The target is structural protein P5.

Target sequence: MAKSYLGQKNLPRGLRNNNPGNLVKTSITWLGKIPHSQNTDSRFEQFTELRYGIRAKMRDVINDIHKGKNTIEKLINEFAPAFENNTVAYIASVAGSLGISPKFVIKTISEDFLIALCKAISTVENGKQYDGYITDADYQDAISVLGNTVIPVIKKKKVTQ

Starting binder: DELAELRRRGRAQAKRQLRRLLRGKIRAIRGGTDPDARFYARNPDIAEHYISLDENIIEILAD

Structure prediction before any mutation:
Amino acid sequence: MAKSYLGQKNLPRGLRNNNPGNLVKTSITWLGKIPHSQNTDSRFEQFTELRYGIRAKMRDVINDIHKGKNTIEKLINEFAPAFENNTVAYIASVAGSLGISPKFVIKTISEDFLIALCKAISTVENGKQYDGYITDADYQDAISVLGNTVIPVIKKKKVTQ
Amino acid sequence: DELAELRRRGRAQAKRQLRRLLRGKIRAIRGGTDPDARFYARNPDIAEHYISLDENIIEILAD
Repeated sequence: MAKSYLGQKNLPRGLRNNNPGNLVKTSITWLGKIPHSQNTDSRFEQFTELRYGIRAKMRDVINDIHKGKNTIEKLINEFAPAFENNTVAYIASVAGSLGISPKFVIKTISEDFLIALCKAISTVENGKQYDGYITDADYQDAISVLGNTVIPVIKKKKVTQ
Repeated sequence: DELAELRRRGRAQAKRQLRRLLRGKIRAIRGGTDPDARFYARNPDIAEHYISLDENIIEILAD
């Protein structure tokens, strides 16, 4: 069954839009994006399934890192500019969740890192109490439809010892 | 070690200060005393989103 929170009024905005990264509306034709003519949110994209919203955020952060926003500080500033309140606090929360300095230069992107980054962003955007609404299986579903990326996502290797 | 304990206390104090600032910002937005009160009154959905982010961060910092 396709997992969707679309239209569930008692959930935070990012979840009820299937857009846990709260991507703003743009002309980008994201896979699974609801056309703006049918989108009921005043500011943010909506997706037909949760996995497509997670996928879009994964691709968004990868593209930003590729374009030179390759520290948590730079990355968060890209989608939470100073006009939007508390960017400093947002940066600190995400970097703290990842256990790295906000100025640590991201050179490679593992699958685990990408998932942890998107989890940290979702916790800020949707609230810690809703972390259980996006399971590890949901992140794997997004990985399964991720497609080719400008920075390769390095897959986790099994430990055989 | 004494240096590690001093750093821990400094981080805890910084978290408390940040939570206090965020609560103050929320009160100012809700109470119409924020310097950008006209913008928030004209854009209530943006005001609610910013308040939501601040509330979420306060909870993250509480732990």

All structures here were computed rather than measured, and each change in binding reflects how a prediction judged that variant's interface.

The first candidate carried Y50E, in the binder's third helix. Basically, this pushed predicted binding nowhere, and the starting design remained the parent. The tyrosine had rested against the target's E84, whereas the glutamate lay against F83. Elsewhere, binder L18 lost contact with target A89. Apparently, neither the ring nor that contact was essential.

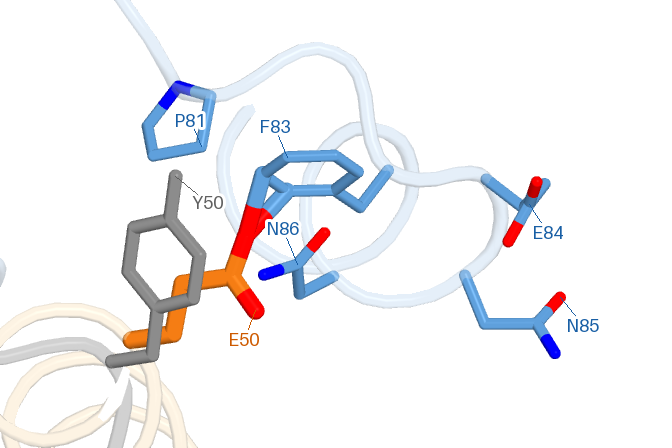
Y50E beside target F83 and E84, with the old side chain gray, the new one orange and target residues blue. In every panel, a dashed line is a polar contact in that particular model; the text follows the consensus of the predictions, so the two can differ.

In the N56V variant, also altered in helix 3, predicted recognition of the target was far poorer than in the parent. The asparagine had hydrogen-bonded to the backbone of target V124 and sat against G127. With valine, the binder could not be placed reliably. Valine is similar in size but has no polar group, so the lost hydrogen bond was a likely cause.

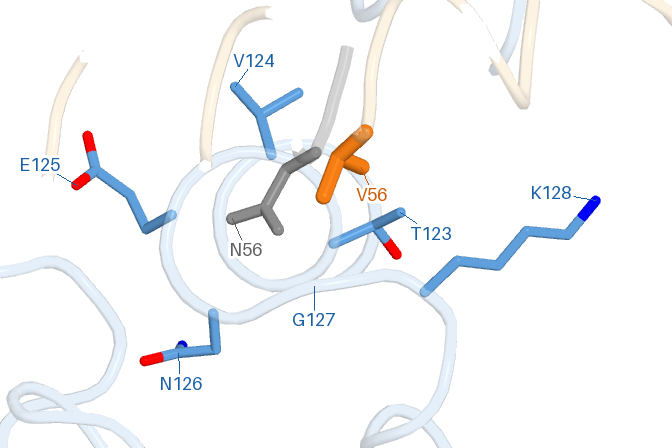
N56V with target V124, G127 and their neighbors.

Once E59Q was introduced, further along the same helix, the modelled interaction persisted essentially unaltered, and the parent was retained. The glutamate had only grazed the target's K128, and the glutamine brushed Q129 just as lightly. Despite the nearby lysine, the negative charge seemed to contribute little.

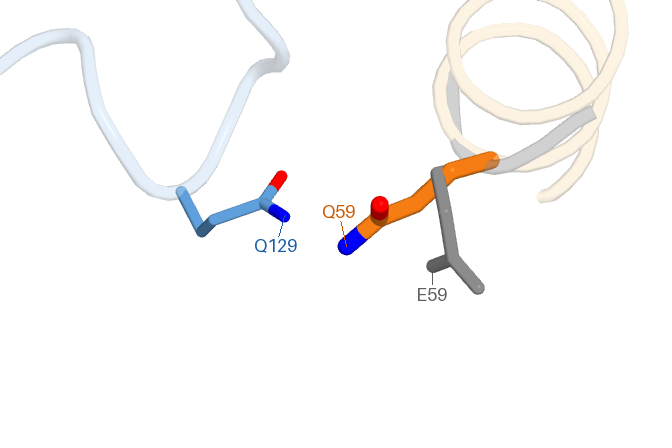
E59Q next to target Q129.

The complex with the D45F variant was predicted to hold together less tightly than the parent's. Early in helix 3, the aspartate had formed a salt bridge with target R13 and a hydrogen bond with S42. Phenylalanine merely leaned on S42. A nonpolar ring can replace neither bond, which probably explained the decline.

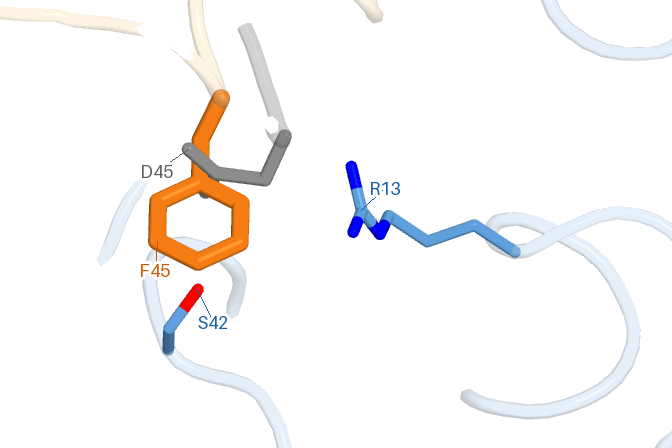
D45F with target R13 and S42.

What E59A did, basically, was leave predicted binding about as it was, so the parent stayed. In place of the glutamate's glancing contact with target K128, the alanine hydrogen-bonded to that residue through its own backbone. As with glutamine, the identity of this side chain appeared to matter little.

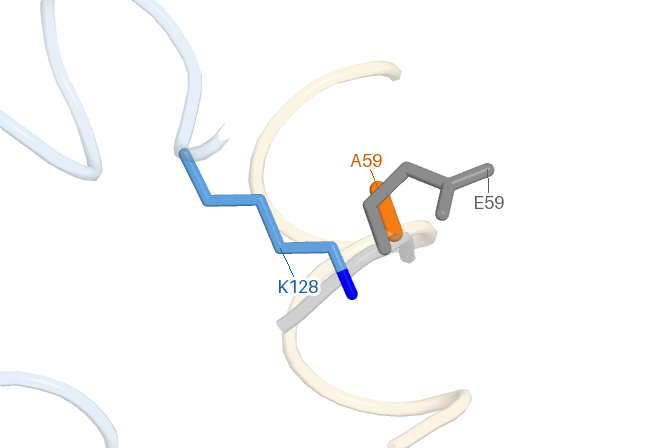
E59A beside target K128.

The next candidate combined D36K, in a binder loop, with F39Y, in helix 2. Together they pushed predicted binding upward, and this variant became the parent. Neither original residue had touched the target consistently. Now the lysine hydrogen-bonded to the backbone of target A82, and the tyrosine skimmed R43. Lysine's long, positive side chain is well suited to reaching a backbone carbonyl, but the gain could not be assigned to either mutation alone.

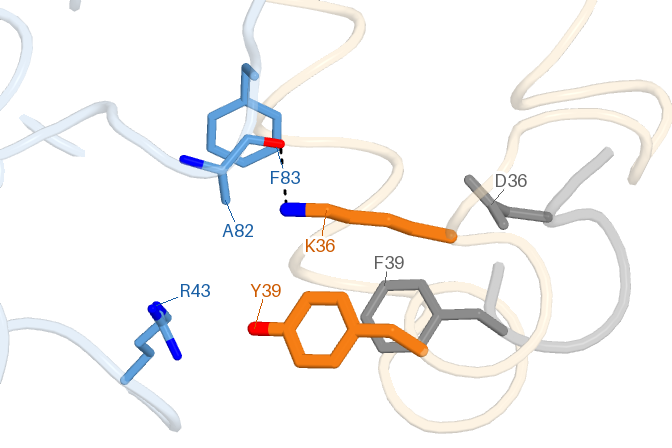
D36K and F39Y with target R43, A82 and F83.

In the variant with Y50W and N56D, both in helix 3, computed recognition was much poorer than in the parent, and no dependable arrangement of the complex emerged. In this parent, binder Y50 lay against target F83, while N56 still bonded to the V124 backbone. Aspartate has nearly the shape of asparagine but lacks its amide hydrogen donor. That loss would fit the valine result, although the bulkier tryptophan may also have interfered.

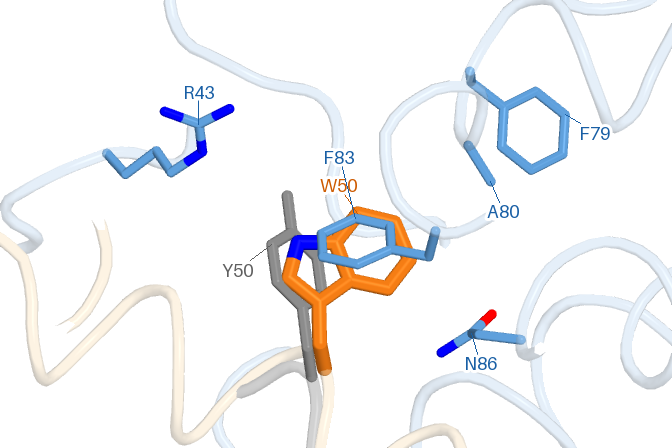
Y50W overlaid on the parent's pose, near target R43, F83 and N86.

Once D45N and Y50R were introduced together, the predicted interaction weakened. The asparagine kept the hydrogen bond to target S42 and touched R43, but the salt bridge to R13 was gone. The arginine lay against target N86 instead of F83, and binder D54 lost its hydrogen bond to N86.

New contacts did not compensate: binder Y39 met target F83, binder L53 met Y90, and binder H49 hydrogen-bonded to E125. Since D45F had also removed the salt bridge, the missing charge was a plausible cause, though the arginine could have shared responsibility.

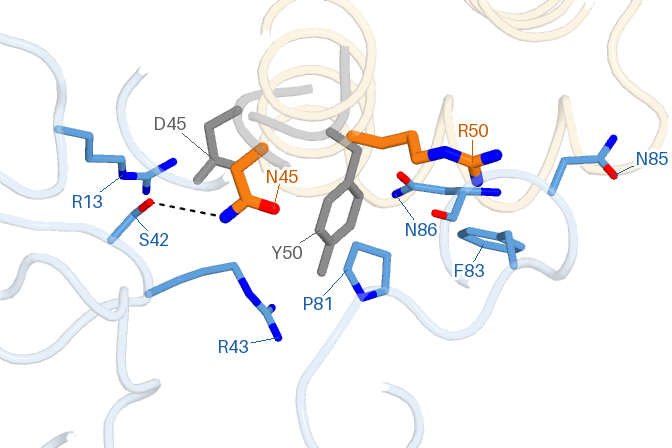
D45N and Y50R with target R13, S42, R43, F83 and N86.

The variant carrying I46W and N56T, both in helix 3, was predicted to bind far less tightly than the parent. The tryptophan kept the isoleucine's contact with target R43 and added F44. The threonine still sat against target V124 and G127, but its short, hydroxyl-bearing side chain did not reproduce the bond to the backbone. This again suggested that filling the space at position 56 was not enough, although the tryptophan's effect was not isolated.

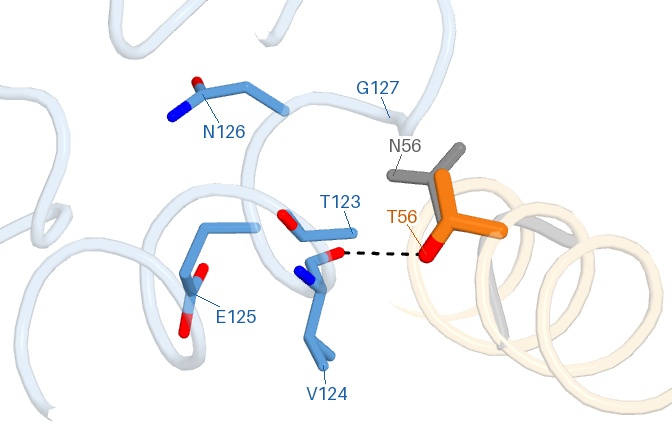
N56T with target V124, G127 and the surrounding residues.

What I60V did, near the end of helix 3, was boost predicted binding, and it was carried forward into a new parent. The isoleucine had rested on the target's T123 and V124. The valine, one carbon smaller, met S93 instead, and binder L61 gained contact with target A92. Trimming the side chain may have let this end of the binder settle against the target helix bearing A92 and S93.

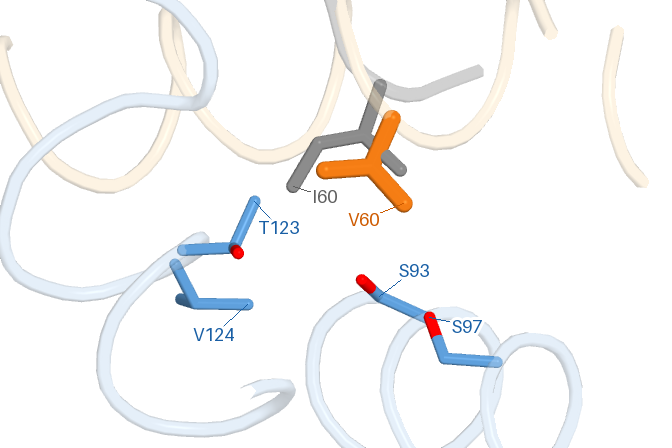
I60V among target S93, S97, T123 and V124.

Pairing K36M in the loop with L61K in helix 3 pushed predicted binding sharply downward and left the binder's placement uncertain. In the parent, K36 had only brushed target F83 and E84, while L61 lay against A92 and S93. Putting a charge against those small, uncharged residues may have been costly, but the loop lost its lysine at the same time, and the effects could not be separated.

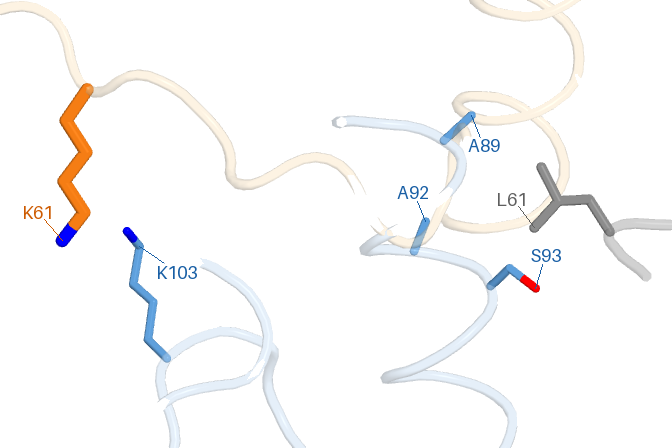
L61K superimposed on the parent's pose, near target A89, A92 and S93.

In the I46T variant, predicted recognition was far poorer than in the parent, with no trustworthy model of the complex. The isoleucine had leaned against target R43, whose side chain has a nonpolar stem below its charged tip. Threonine, smaller and more polar, would probably cover that stem less well. The larger tryptophan had also appeared in a weaker variant, albeit with a second mutation, so both size and nonpolar character may matter here.

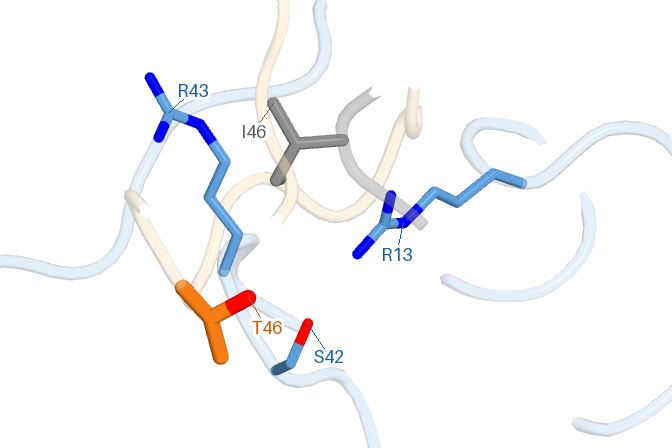
I46T laid onto the parent's pose, with target R13, S42 and R43.

Once L53I and N56W were introduced, about one helical turn apart, the modelled interaction weakened greatly, and the binder found no well-defined position. The leucine had contacted target E125, and the asparagine had supplied its usual bond to the V124 backbone. A large indole would be hard to accommodate against target V124 and G127 while preserving that bond. It seemed the likelier cause, though the isoleucine's different branching could have contributed.

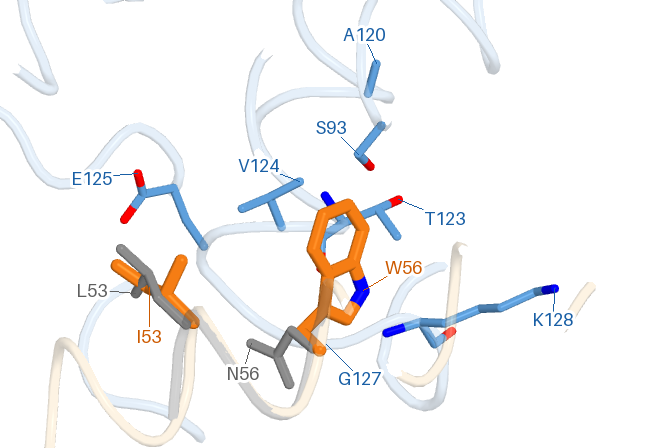
N56W and L53I overlaid on the parent's pose, near target V124, E125 and G127.

The L53V variant was expected to bind about as tightly as the parent, which was kept. Valine preserved the leucine's contact with target E125 and also touched Y90. Because valine branches close to the backbone, as isoleucine does, this tolerance pointed further toward N56W as the problem in the previous candidate.

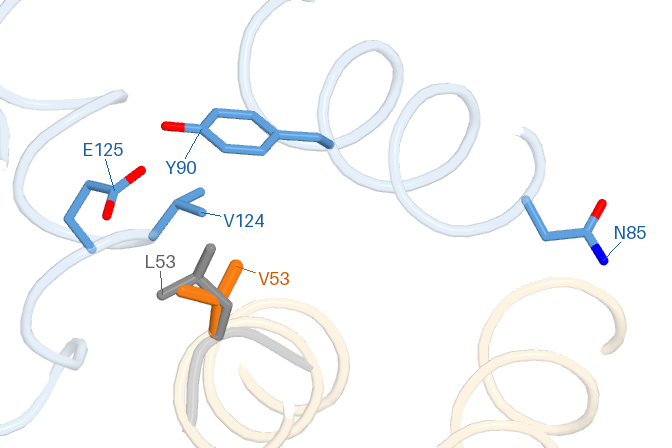
L53V with target Y90, V124 and E125.

What I57M did, in helix 3, was raise predicted binding, and this variant took over as the parent. Both isoleucine and methionine nestled against the target's A89, Y90 and V124, so the contacts alone did not explain the gain. Methionine's unbranched, flexible chain may simply have fitted this hydrophobic patch more closely.

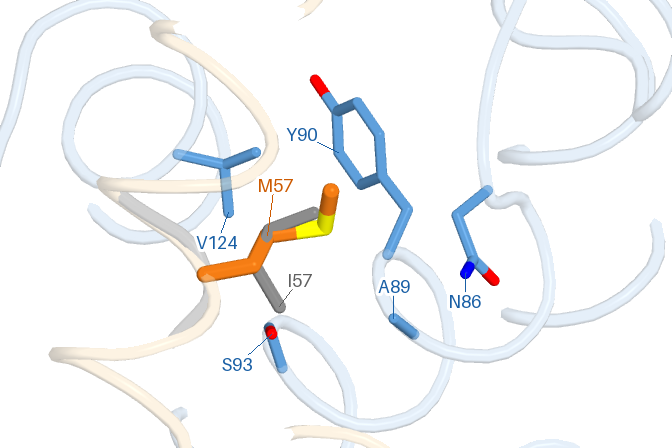
I57M against target A89, Y90 and V124.

The combination of H49N, in helix 3, and D63W, at the binder's C-terminus, drove predicted binding steeply downward. The histidine had lain against target N22 and F44, whereas the smaller asparagine only grazed R13. The tryptophan gave up the aspartate's salt bridge to target K128 for a faint contact. Binder D45 also lost a hydrogen bond from its backbone to R13, while binder L53 gained contact with target V124. With losses at both ends of the helix, neither mutation could be singled out.

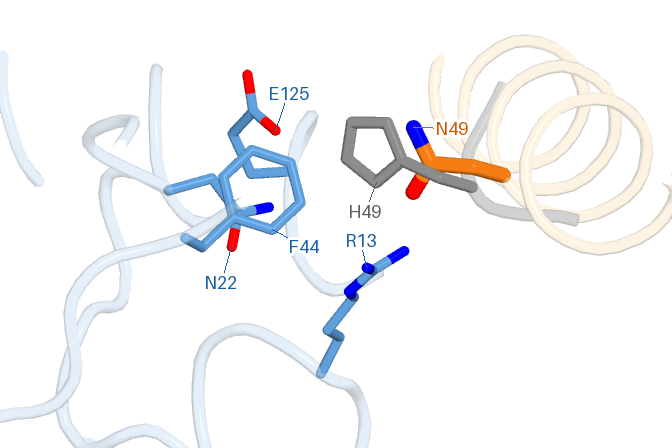
H49N with target R13, N22, F44 and E125.

In the M57F variant, computed recognition was much poorer than in the parent, and the complex could not be modelled with confidence. Methionine had fitted against target A89, Y90 and V124. Phenylalanine is hydrophobic too, but its rigid ring was probably too broad for a site that had accepted isoleucine and preferred methionine.

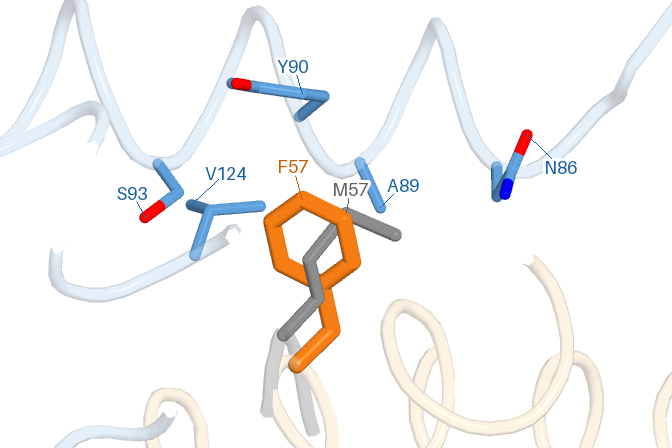
M57F among target A89, Y90 and V124.

Once K36S in the loop and D54E in helix 3 were introduced, the predicted interaction weakened. In this parent, the lysine hydrogen-bonded to the backbone of target F83, while the much shorter serine made no lasting contact. The glutamate rested against target N86, which the aspartate had only brushed. Losing the lysine's reach was a reasonable explanation, though the glutamate was never tested alone.

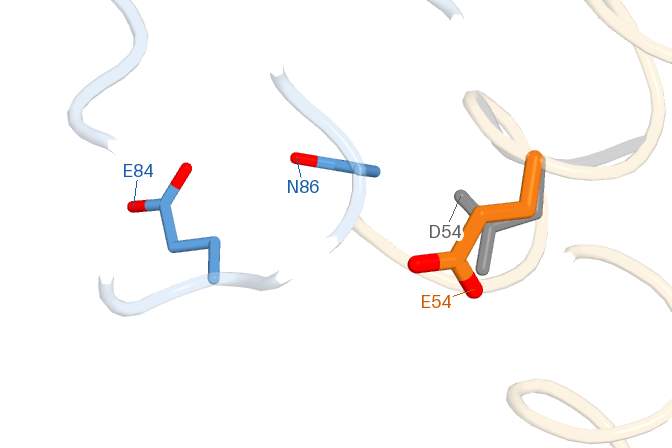
D54E beside target E84 and N86.

The best design overall carried D36K, F39Y, I57M and I60V. It was predicted to bind far better than the starting design, and its interface was modelled with confidence.

Final binder: DELAELRRRGRAQAKRQLRRLLRGKIRAIRGGTDPKARYYARNPDIAEHYISLDENMIEVLAD

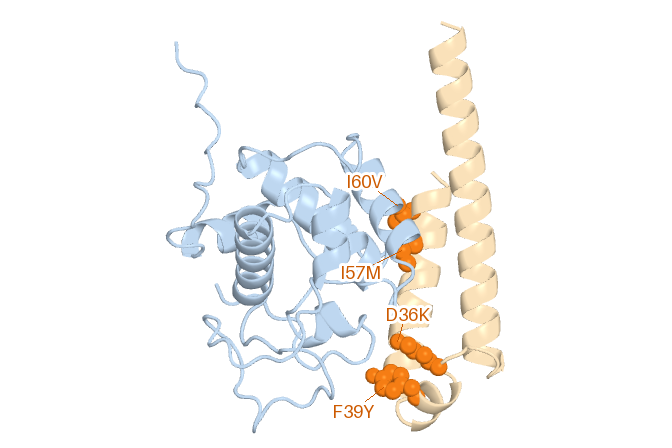
The final complex, with the target pale blue, the binder pale orange and the side chains that differ from the start as orange spheres.

The predictions favored an interface carried mainly by helix 3, with specific polar anchors. These were an asparagine at binder position 56, bonding to the target's V124 backbone, and an aspartate at 45, pairing with target R13 and S42. Nonpolar side chains had to fit closely: isoleucine at 46 against target R43, flexible methionine at 57 against A89, Y90 and V124, and compact valine at 60 against S93.

The predictions also supported keeping binder K36 with Y39, H49 against target N22 and F44, L61 against A92, and D63 paired with K128, although these were only tested in double mutations. Binder positions 50, 53 and 59 tolerated some change. The changes to avoid were replacing N56, removing the charge at 45, shrinking 46 to a polar residue and putting an aromatic ring at 57.